The starting design was a 91-residue minibinder set against the loops and short helical stretches of a beta-lactamase hydrolase-like protein phosphatase-like domain-containing protein from Cyanobacteriota.

Target sequence: MFKNITENLAVGSITDVETLTEIQEKGYKTLIDLCPLAEGNKLDEATMKNLGFDYVSIPVSMQTLNQQTLNSFITAVKESSQPIYTRCASGLRASVFTLITLAMQEHWTEEKYQREFNTLGLQHKPNCPLADFAHTCLTE

Starting design: GVKTLRVRAEVYEVLPGVSKKIAEIEVEVDEEANWDYDEDDEDTVPMIVMKAVEEKLGWDIIDDTEYPKEDPLLALFTVDGKRYFAVWEVV

Backbone model:
């Protein structure tokens, strides 16, 4: 999965080196990787740097699904060279974090956040921890 | 009539610094199916997907599969000391 959210922010689930090389050749400067090491799908930093990315690891698991991790992500989006590709295993964590970041920066309602999330074609359910986290971030 | 969705799952072997796709399957799920894992409900999307993965690969993995709560589209498992993950989406 590779989906543009804005002209400078994309999200997805790309894991293979050949496709990551194509993303870098499109001009993407920074790769933000939300996969925890224990999950097994974390990309190798040296490999990503050799492809030409600035590599940022911000692991998102149940233990790190919190405001501190979101603040680290928001800081990374502000300070990293654009365009930025953010990935995880399915693209869902990447999409939620990127959309929360935009919602906070542009002062979206939760209704607008939900409409933007729905355009990505990903599935989420009531009681999903990511959905609960987004609700909390956007109402508090 | 029951309305269904087509769901495609990809299975990856975890290697140092990379992951390699080793299988791809498609299943049909009820449009109103529960997308959250529930160990007591064989009709959840994760269970339907992972039963199809088990059948495709010929491995006995259902009882040892981990379903991270932060990502309802992801399952993790280990076979003979090797790590794998499965991810799925509506197609």
């Amino acid at each position: 999965m590779f989906k543009n959210i804005t002209e400078n922010l994309a999200v997805g689930s790309i894991t293979d080196v050949e496709t990551l090389t194509e993303i870098q050749e499109k001009g993407y400067k920074t790769l933000i990787d939300l996969c925890p090491l224990a999950e097994g799908n974390k990309l190798d930093e040296a490999t990503m740097k050799n492809l030409g990315f600035d590599y940022v690891s911000i692991p998102v698991s149940m233990q790190t699904l919190n405001q501190q991790t979101l603040n680290s992500f928001i800081t990374a989006v502000k300070e990293s060279s654009q365009p930025i590709y953010t990935r995880c295993a399915s693209g869902l964590r990447a999409s939620v974090f990127t959309l929360i970041t935009l919602a906070m920066q542009e002062h979206w309602t939760e209704e607008k956040y939900q409409r933007e999330f729905n355009t990505l074609g990903l599935q989420h359910k009531p009681n999903c921890p990511l959905a609960d986290f987004a609700h909390t971030c956007l109402t508090e | 009539g029951v309305k269904t969705l087509r769901v495609r799952a990809e299975v990856y072997e975890v290697l140092p610094g990379v992951s390699k796709k080793i299988a791809e399957i498609e299943v049909e799920v009820d449009e109103e199916a529960n997308w959250d894992y529930d160990e007591d409900d064989e009709d959840t999307v994760p269970m339907i997907v992972m039963k199809a993965v088990e059948e495709k690969l010929g491995w006995d993995i259902i009882d040892d599969t981990e379903y991270p709560k932060e990502d309802p589209l992801l399952a993790l498992f280990t076979v003979d000391g090797k790590r794998y993950f499965a991810v799925w989406e509506v197609v």

Every structure and effect described here was computed by a predictive model, and none was measured.

A binder loop ran through the middle of the interface. Its Asp71 hydrogen-bonded to target Ser90 and formed a salt bridge with target Arg93. Binder Lys69 and Glu70 lay against target Met62, with Glu70 also close to the like-charged target Glu39, while binder Pro72 and Leu73 covered target Ser90, Leu92 and Cys128. From the strands, binder Val14, Leu74, Leu76, Arg83, Phe85 and Val87 met the target's Ala38 to Asn41 segment and Ala89. Binder Trp35 and Val90 rested on target Gln123. Each variant was compared with the best design up to that point, called the reference.

## Variant 1: L74Y and V90Q

When L74Y and V90Q were introduced, predicted binding was greatly weakened. Binder Leu74 had sat against target Glu39 and Ala89, and binder Val90 against target Gln123. The variant could not be placed reliably, so its contacts were unknown. Tyrosine may have been too bulky for the leucine's space, but neither substitution was tested alone.

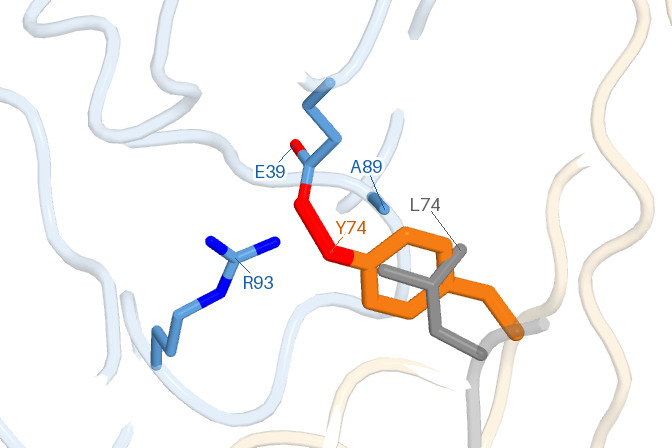
L74Y near target Glu39, Ala89 and Arg93, with the old side chain gray, the new one orange and target residues blue. Dashes in these pictures mark polar contacts in a single prediction; the text follows the consensus of the predictions, so the two can differ.

## Variant 2: S19Y and K69I

The pair S19Y and K69I sharply weakened modelled binding. Binder Ser19, in the second strand, had grazed target Thr15, Gly40 and Asn41, and binder Lys69 had leaned on target Met62. No dependable complex emerged to show whether the large ring, the branched loop residue or both were responsible.

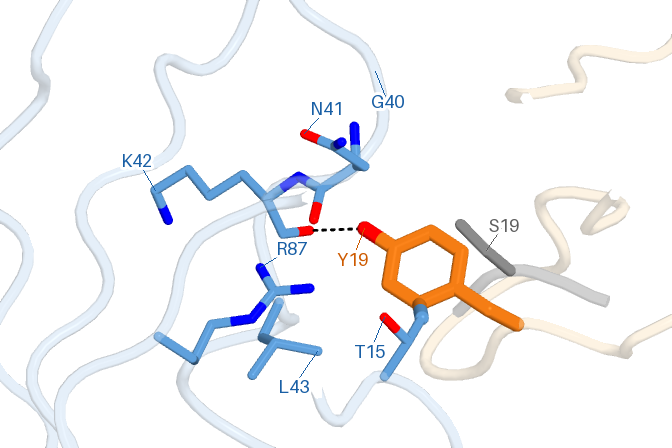
S19Y beside target Thr15, Gly40 and Asn41.

## Variant 3: D71S

For D71S, the computed verdict was a large impairment of binding. Binder Asp71 had bonded to target Ser90 and Arg93, and with serine the binder's position became uncertain. Serine is shorter and uncharged, so loss of the salt bridge was a likely cause.

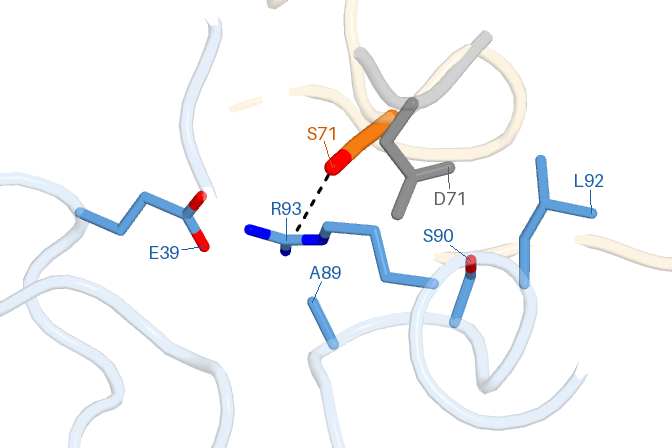
D71S with target Ser90, Leu92 and Arg93.

## Variant 4: G17D and E70R

With G17D and E70R, the predicted complex seemed far more loosely bound. Binder Gly17 had skirted target Leu43 and Asp44, and binder Glu70 had contacted target Ser61 and Met62. There was no trustworthy new arrangement to inspect. Either substitution could have brought like charges together: binder Asp17 with target Asp44, or binder Arg70 with target Arg93.

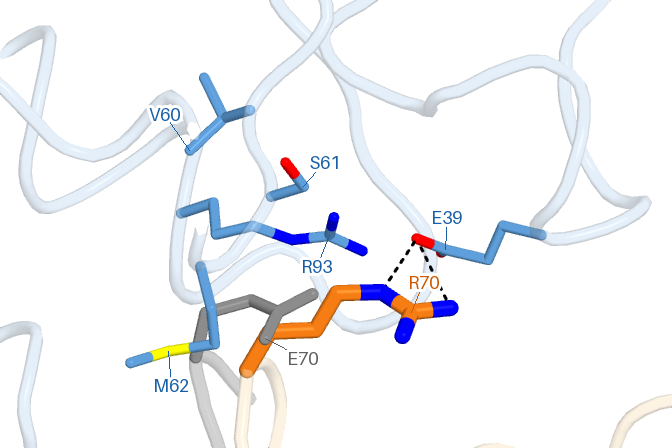
E70R among target Glu39, Ser61, Met62 and Arg93.

## Variant 5: G17L and S19G

When G17L and S19G were made, predicted binding weakened. Binder Leu17 settled against target Asp44 and formed a backbone hydrogen bond with it, while binder Gly19 only brushed target Thr15. Elsewhere, binder Val90 came away from target Gln123. These mixed changes did not clearly explain the decline, though glycine tends to destabilize a strand.

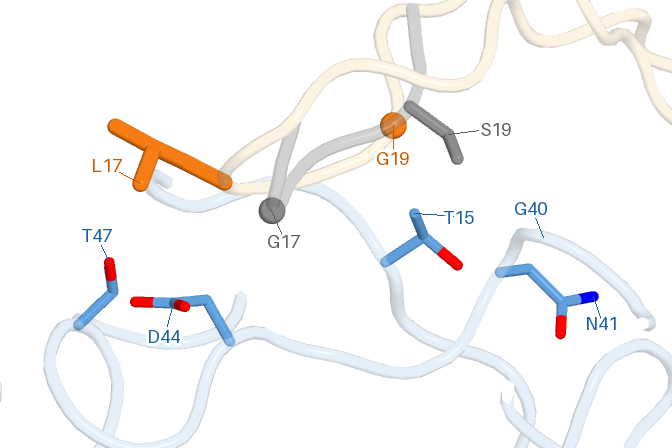
G17L and S19G near target Thr15, Asn41 and Asp44.

## Variant 6: R83S and V90A

The fourth-strand substitutions R83S and V90A left modelled binding about as it was. The hydrogen bond from binder Arg83 to the backbone of target Ala38 disappeared, as did the contact of binder Val90 with target Gln123. Both interactions therefore appeared dispensable. The starting design remained the reference.

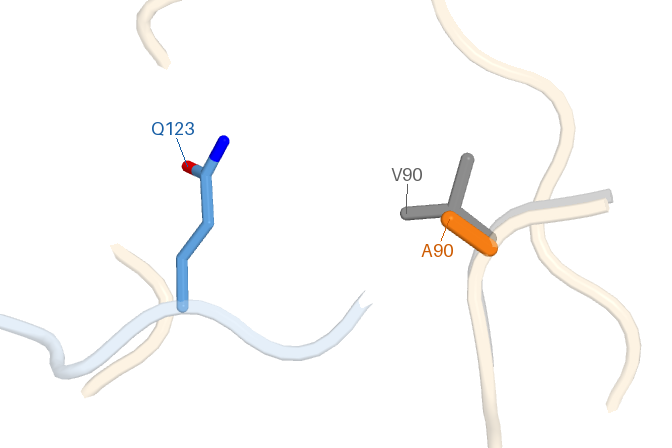
V90A beside target Gln123.

## Variant 7: Y12F and E70Q

For Y12F with E70Q, the prediction was improved binding. Binder Gln70 hydrogen-bonded to target Glu39, where glutamate had faced a like charge, and lay against target Arg93 as well as Ser61 and Met62. Binder Asp71 gained a bond to the backbone of target Ser90. Binder Phe12 only grazed target Thr15, where tyrosine had made no lasting contact. The contacts pointed to Gln70, though its effect was not isolated. Both substitutions entered the reference.

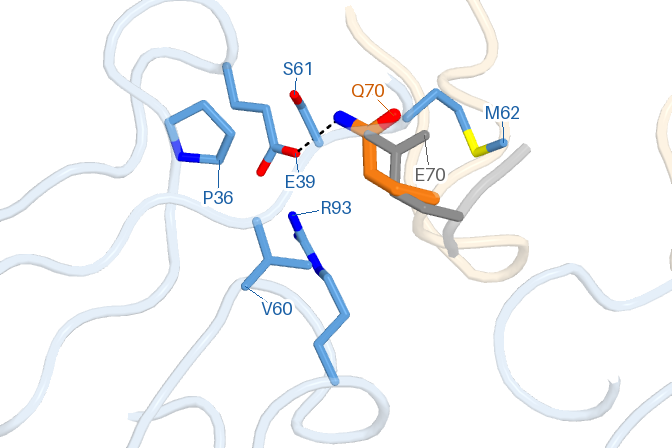
E70Q with target Glu39, Ser61, Met62 and Arg93.

## Variant 8: K69R and L76A

With K69R and L76A, the modelled complex seemed more loosely bound. Binder Arg69 kept the contact with target Met62 and reached Pro129, but binder Ala76 fell short of target Glu39. Losing the leucine's packing may have outweighed the gains, which included binder Pro72 and Leu73 meeting target Cys128 and Leu92.

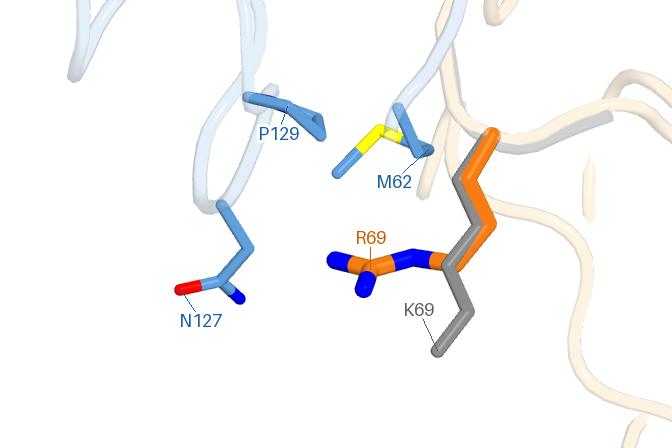
K69R near target Met62, Asn127 and Pro129.

## Variant 9: D36V and Q70D

When D36V and Q70D were introduced, predicted binding was essentially unchanged. Binder Val36, like the aspartate before it, only skimmed the target loop around Pro126. Binder Asp70 gave up the hydrogen bond to target Glu39 for a salt bridge with target Arg93, plausibly an even trade. Neither substitution was kept.

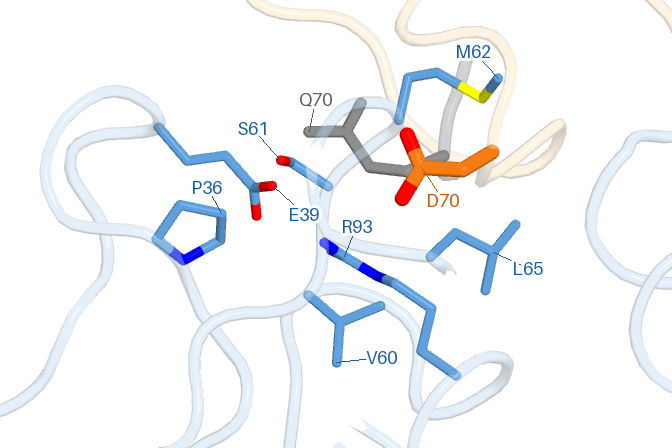
Q70D among target Glu39, Ser61, Met62 and Arg93.

## Variant 10: Q70D and V87L

Pairing Q70D with V87L greatly weakened computed binding, and no reliable placement was found. Because Asp70 had been tolerated in the previous variant, suspicion fell on Leu87 or on the combination. Binder Val87 had rested on target Ala89, where leucine, which branches farther from the backbone, may have fitted poorly.

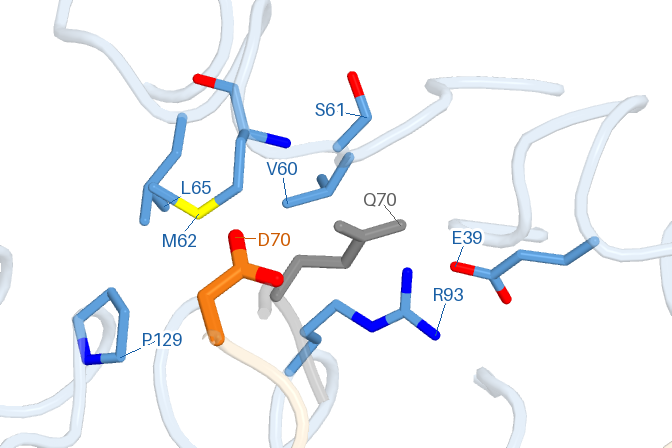
Q70D near target Glu39, Met62 and Arg93, with the variant laid onto the earlier design's pose.

## Variant 11: L76R

For L76R alone, the predicted verdict was impaired binding. Binder Leu76 had lain against target Glu39, whereas arginine hydrogen-bonded to the backbone of target Ala38 and made no salt bridge with the glutamate. Nonpolar packing seemed worth more here than the new polar bond.

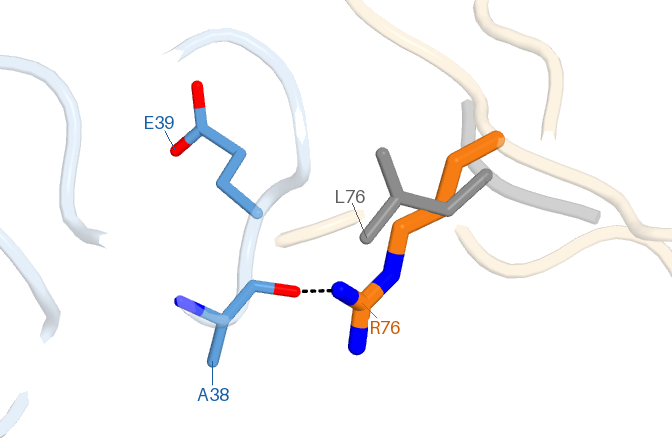
L76R beside target Ala38 and Glu39.

## Variant 12: D36E and Q70R

With D36E and Q70R, the computed complex seemed much more loosely bound, and its geometry was uncertain. Binder Asp36 had been marginal to the interface, while binder Gln70 had bonded to target Glu39 and touched Arg93. As in variant 4, arginine may have crowded or repelled target Arg93, although it again came with another substitution.

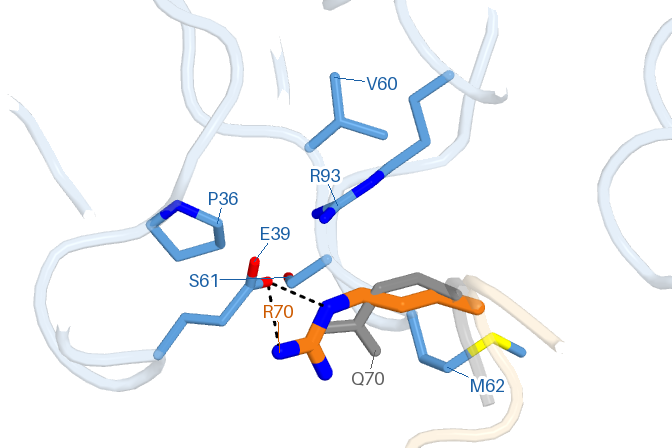
Q70R with target Glu39, Ser61, Met62 and Arg93.

## Variant 13: L76I and F85S

When L76I and F85S were made, modelled binding stayed about the same. Binder Ile76 preserved the packing against target Glu39. Binder Ser85 hydrogen-bonded to target Asn41, perhaps making up for the lost ring contact there, and binder Val87 reached target Ser90. The reference was unchanged.

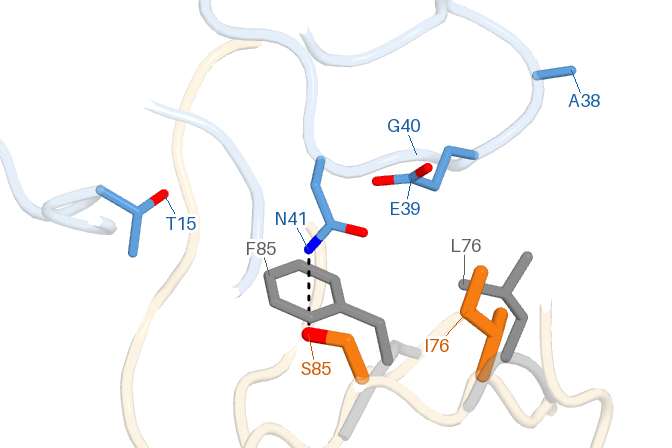
F85S and L76I near target Glu39, Gly40 and Asn41.

## Variant 14: K69E and L76F

The combination of K69E and L76F severely weakened predicted binding. The new residues still touched target Met62 and Glu39, respectively, but binder Asp71 lost its bond to the backbone of target Ser90, and binder Leu74 left target Glu39. The larger ring may have displaced its neighbors, or the charge reversal may have been unfavorable. The contacts did not account for so large a drop.

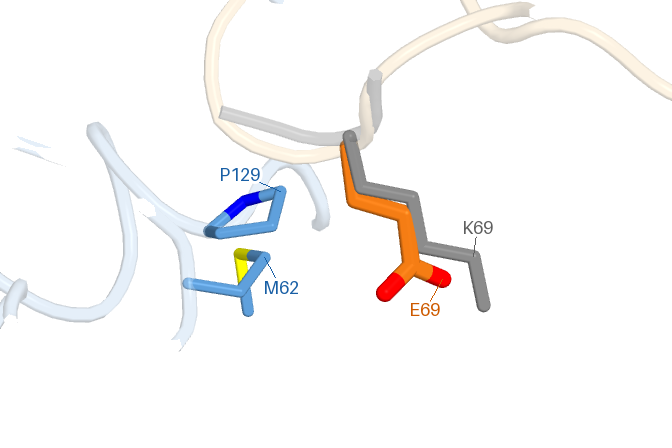
K69E beside target Met62 and Pro129.

## Variant 15: F85Y

For F85Y, the computed verdict was improved binding. Binder Tyr85 kept the ring against target Asn41 and also reached Ala89. Binder Val14 and Val18 gained contacts with target Asn41 and Val17, respectively, and binder Ser19 made a backbone hydrogen bond to target Thr15. The added hydroxyl seemed to help seat these strands, although binder Asp71 lost its bond to the target Ser90 backbone. This variant became the reference.

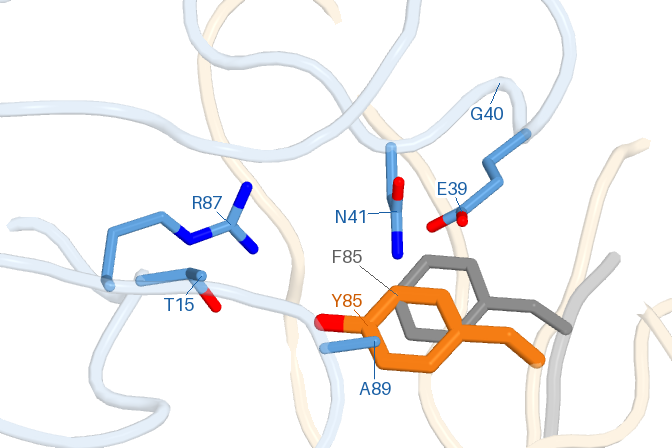
F85Y among target Thr15, Asn41 and Ala89.

## Variant 16: V18E and V87I

With V18E and V87I, the predicted complex seemed more tightly bound. Binder Glu18 stayed against target Val17 and added a hydrogen bond to its backbone, while binder Ile87 kept valine's contacts with target Ala89 and Ser90. Binder Ser19 now paired backbone to backbone with target Thr15 and Asp16, and binder Asp71 regained the target Ser90 backbone. Closer pairing along the second strand may have explained the gain, but the substitutions were not separated. Both were kept.

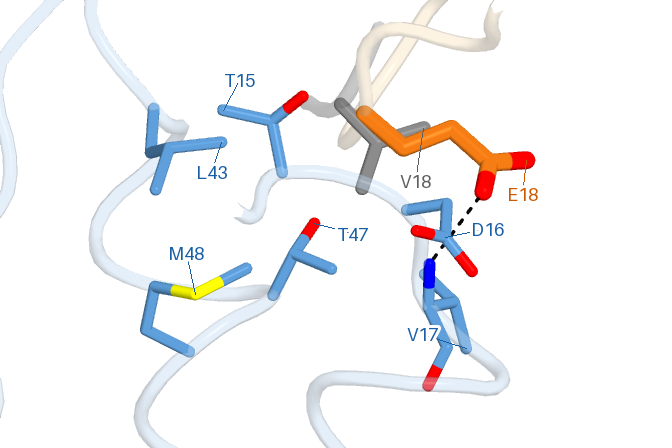
V18E near target Thr15, Asp16 and Val17.

## The resulting design and the target's preferences

Variant 16 was the best overall. It carried Y12F, V18E, E70Q, F85Y and V87I, and was predicted to bind far better than the start, with a confidently modelled interface.

Final design: GVKTLRVRAEVFEVLPGESKKIAEIEVEVDEEANWDYDEDDEDTVPMIVMKAVEEKLGWDIIDDTEYPKQDPLLALFTVDGKRYYAIWEVV

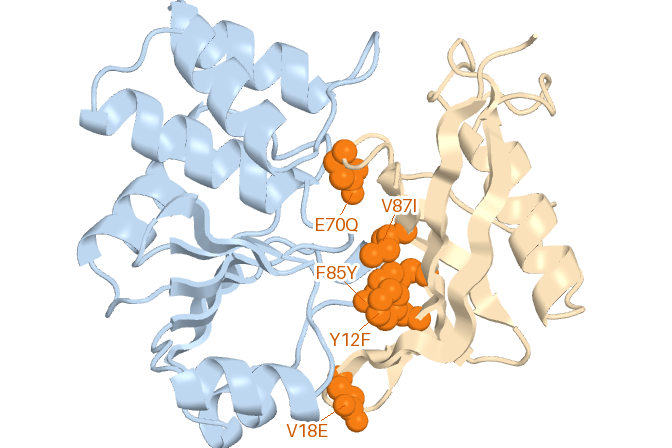
The whole final complex, with the target pale blue, the binder pale orange and side chains that differ from the start as orange spheres.

The predictions favored a binder loop anchored by Asp71 on target Ser90 and Arg93. At binder position 70 they favored glutamine bonded to target Glu39, with aspartate tolerated in one pairing. On the binder's strands, they favored medium aliphatic side chains: Leu74 and either Ile87 or Val87 over target Ala89, and Leu76 or Ile76 against target Glu39. Tyrosine did best at binder position 85, where it finally lay on target Asn41 and hydrogen-bonded to Thr15. Binder Glu18 and Ser19 extended the interface along the target backbone from Thr15 to Val17, whereas binder Arg83 and Val90 seemed to matter little.

The clearest binder substitutions to avoid were serine at 71 and arginine at 76, each predicted to weaken binding on its own. Arginine at 70, tyrosine at 74, leucine at 87, alanine or phenylalanine at 76, and replacements of Gly17, Ser19 or Lys69 were also disfavored, though only in paired substitutions that left the individual cause open.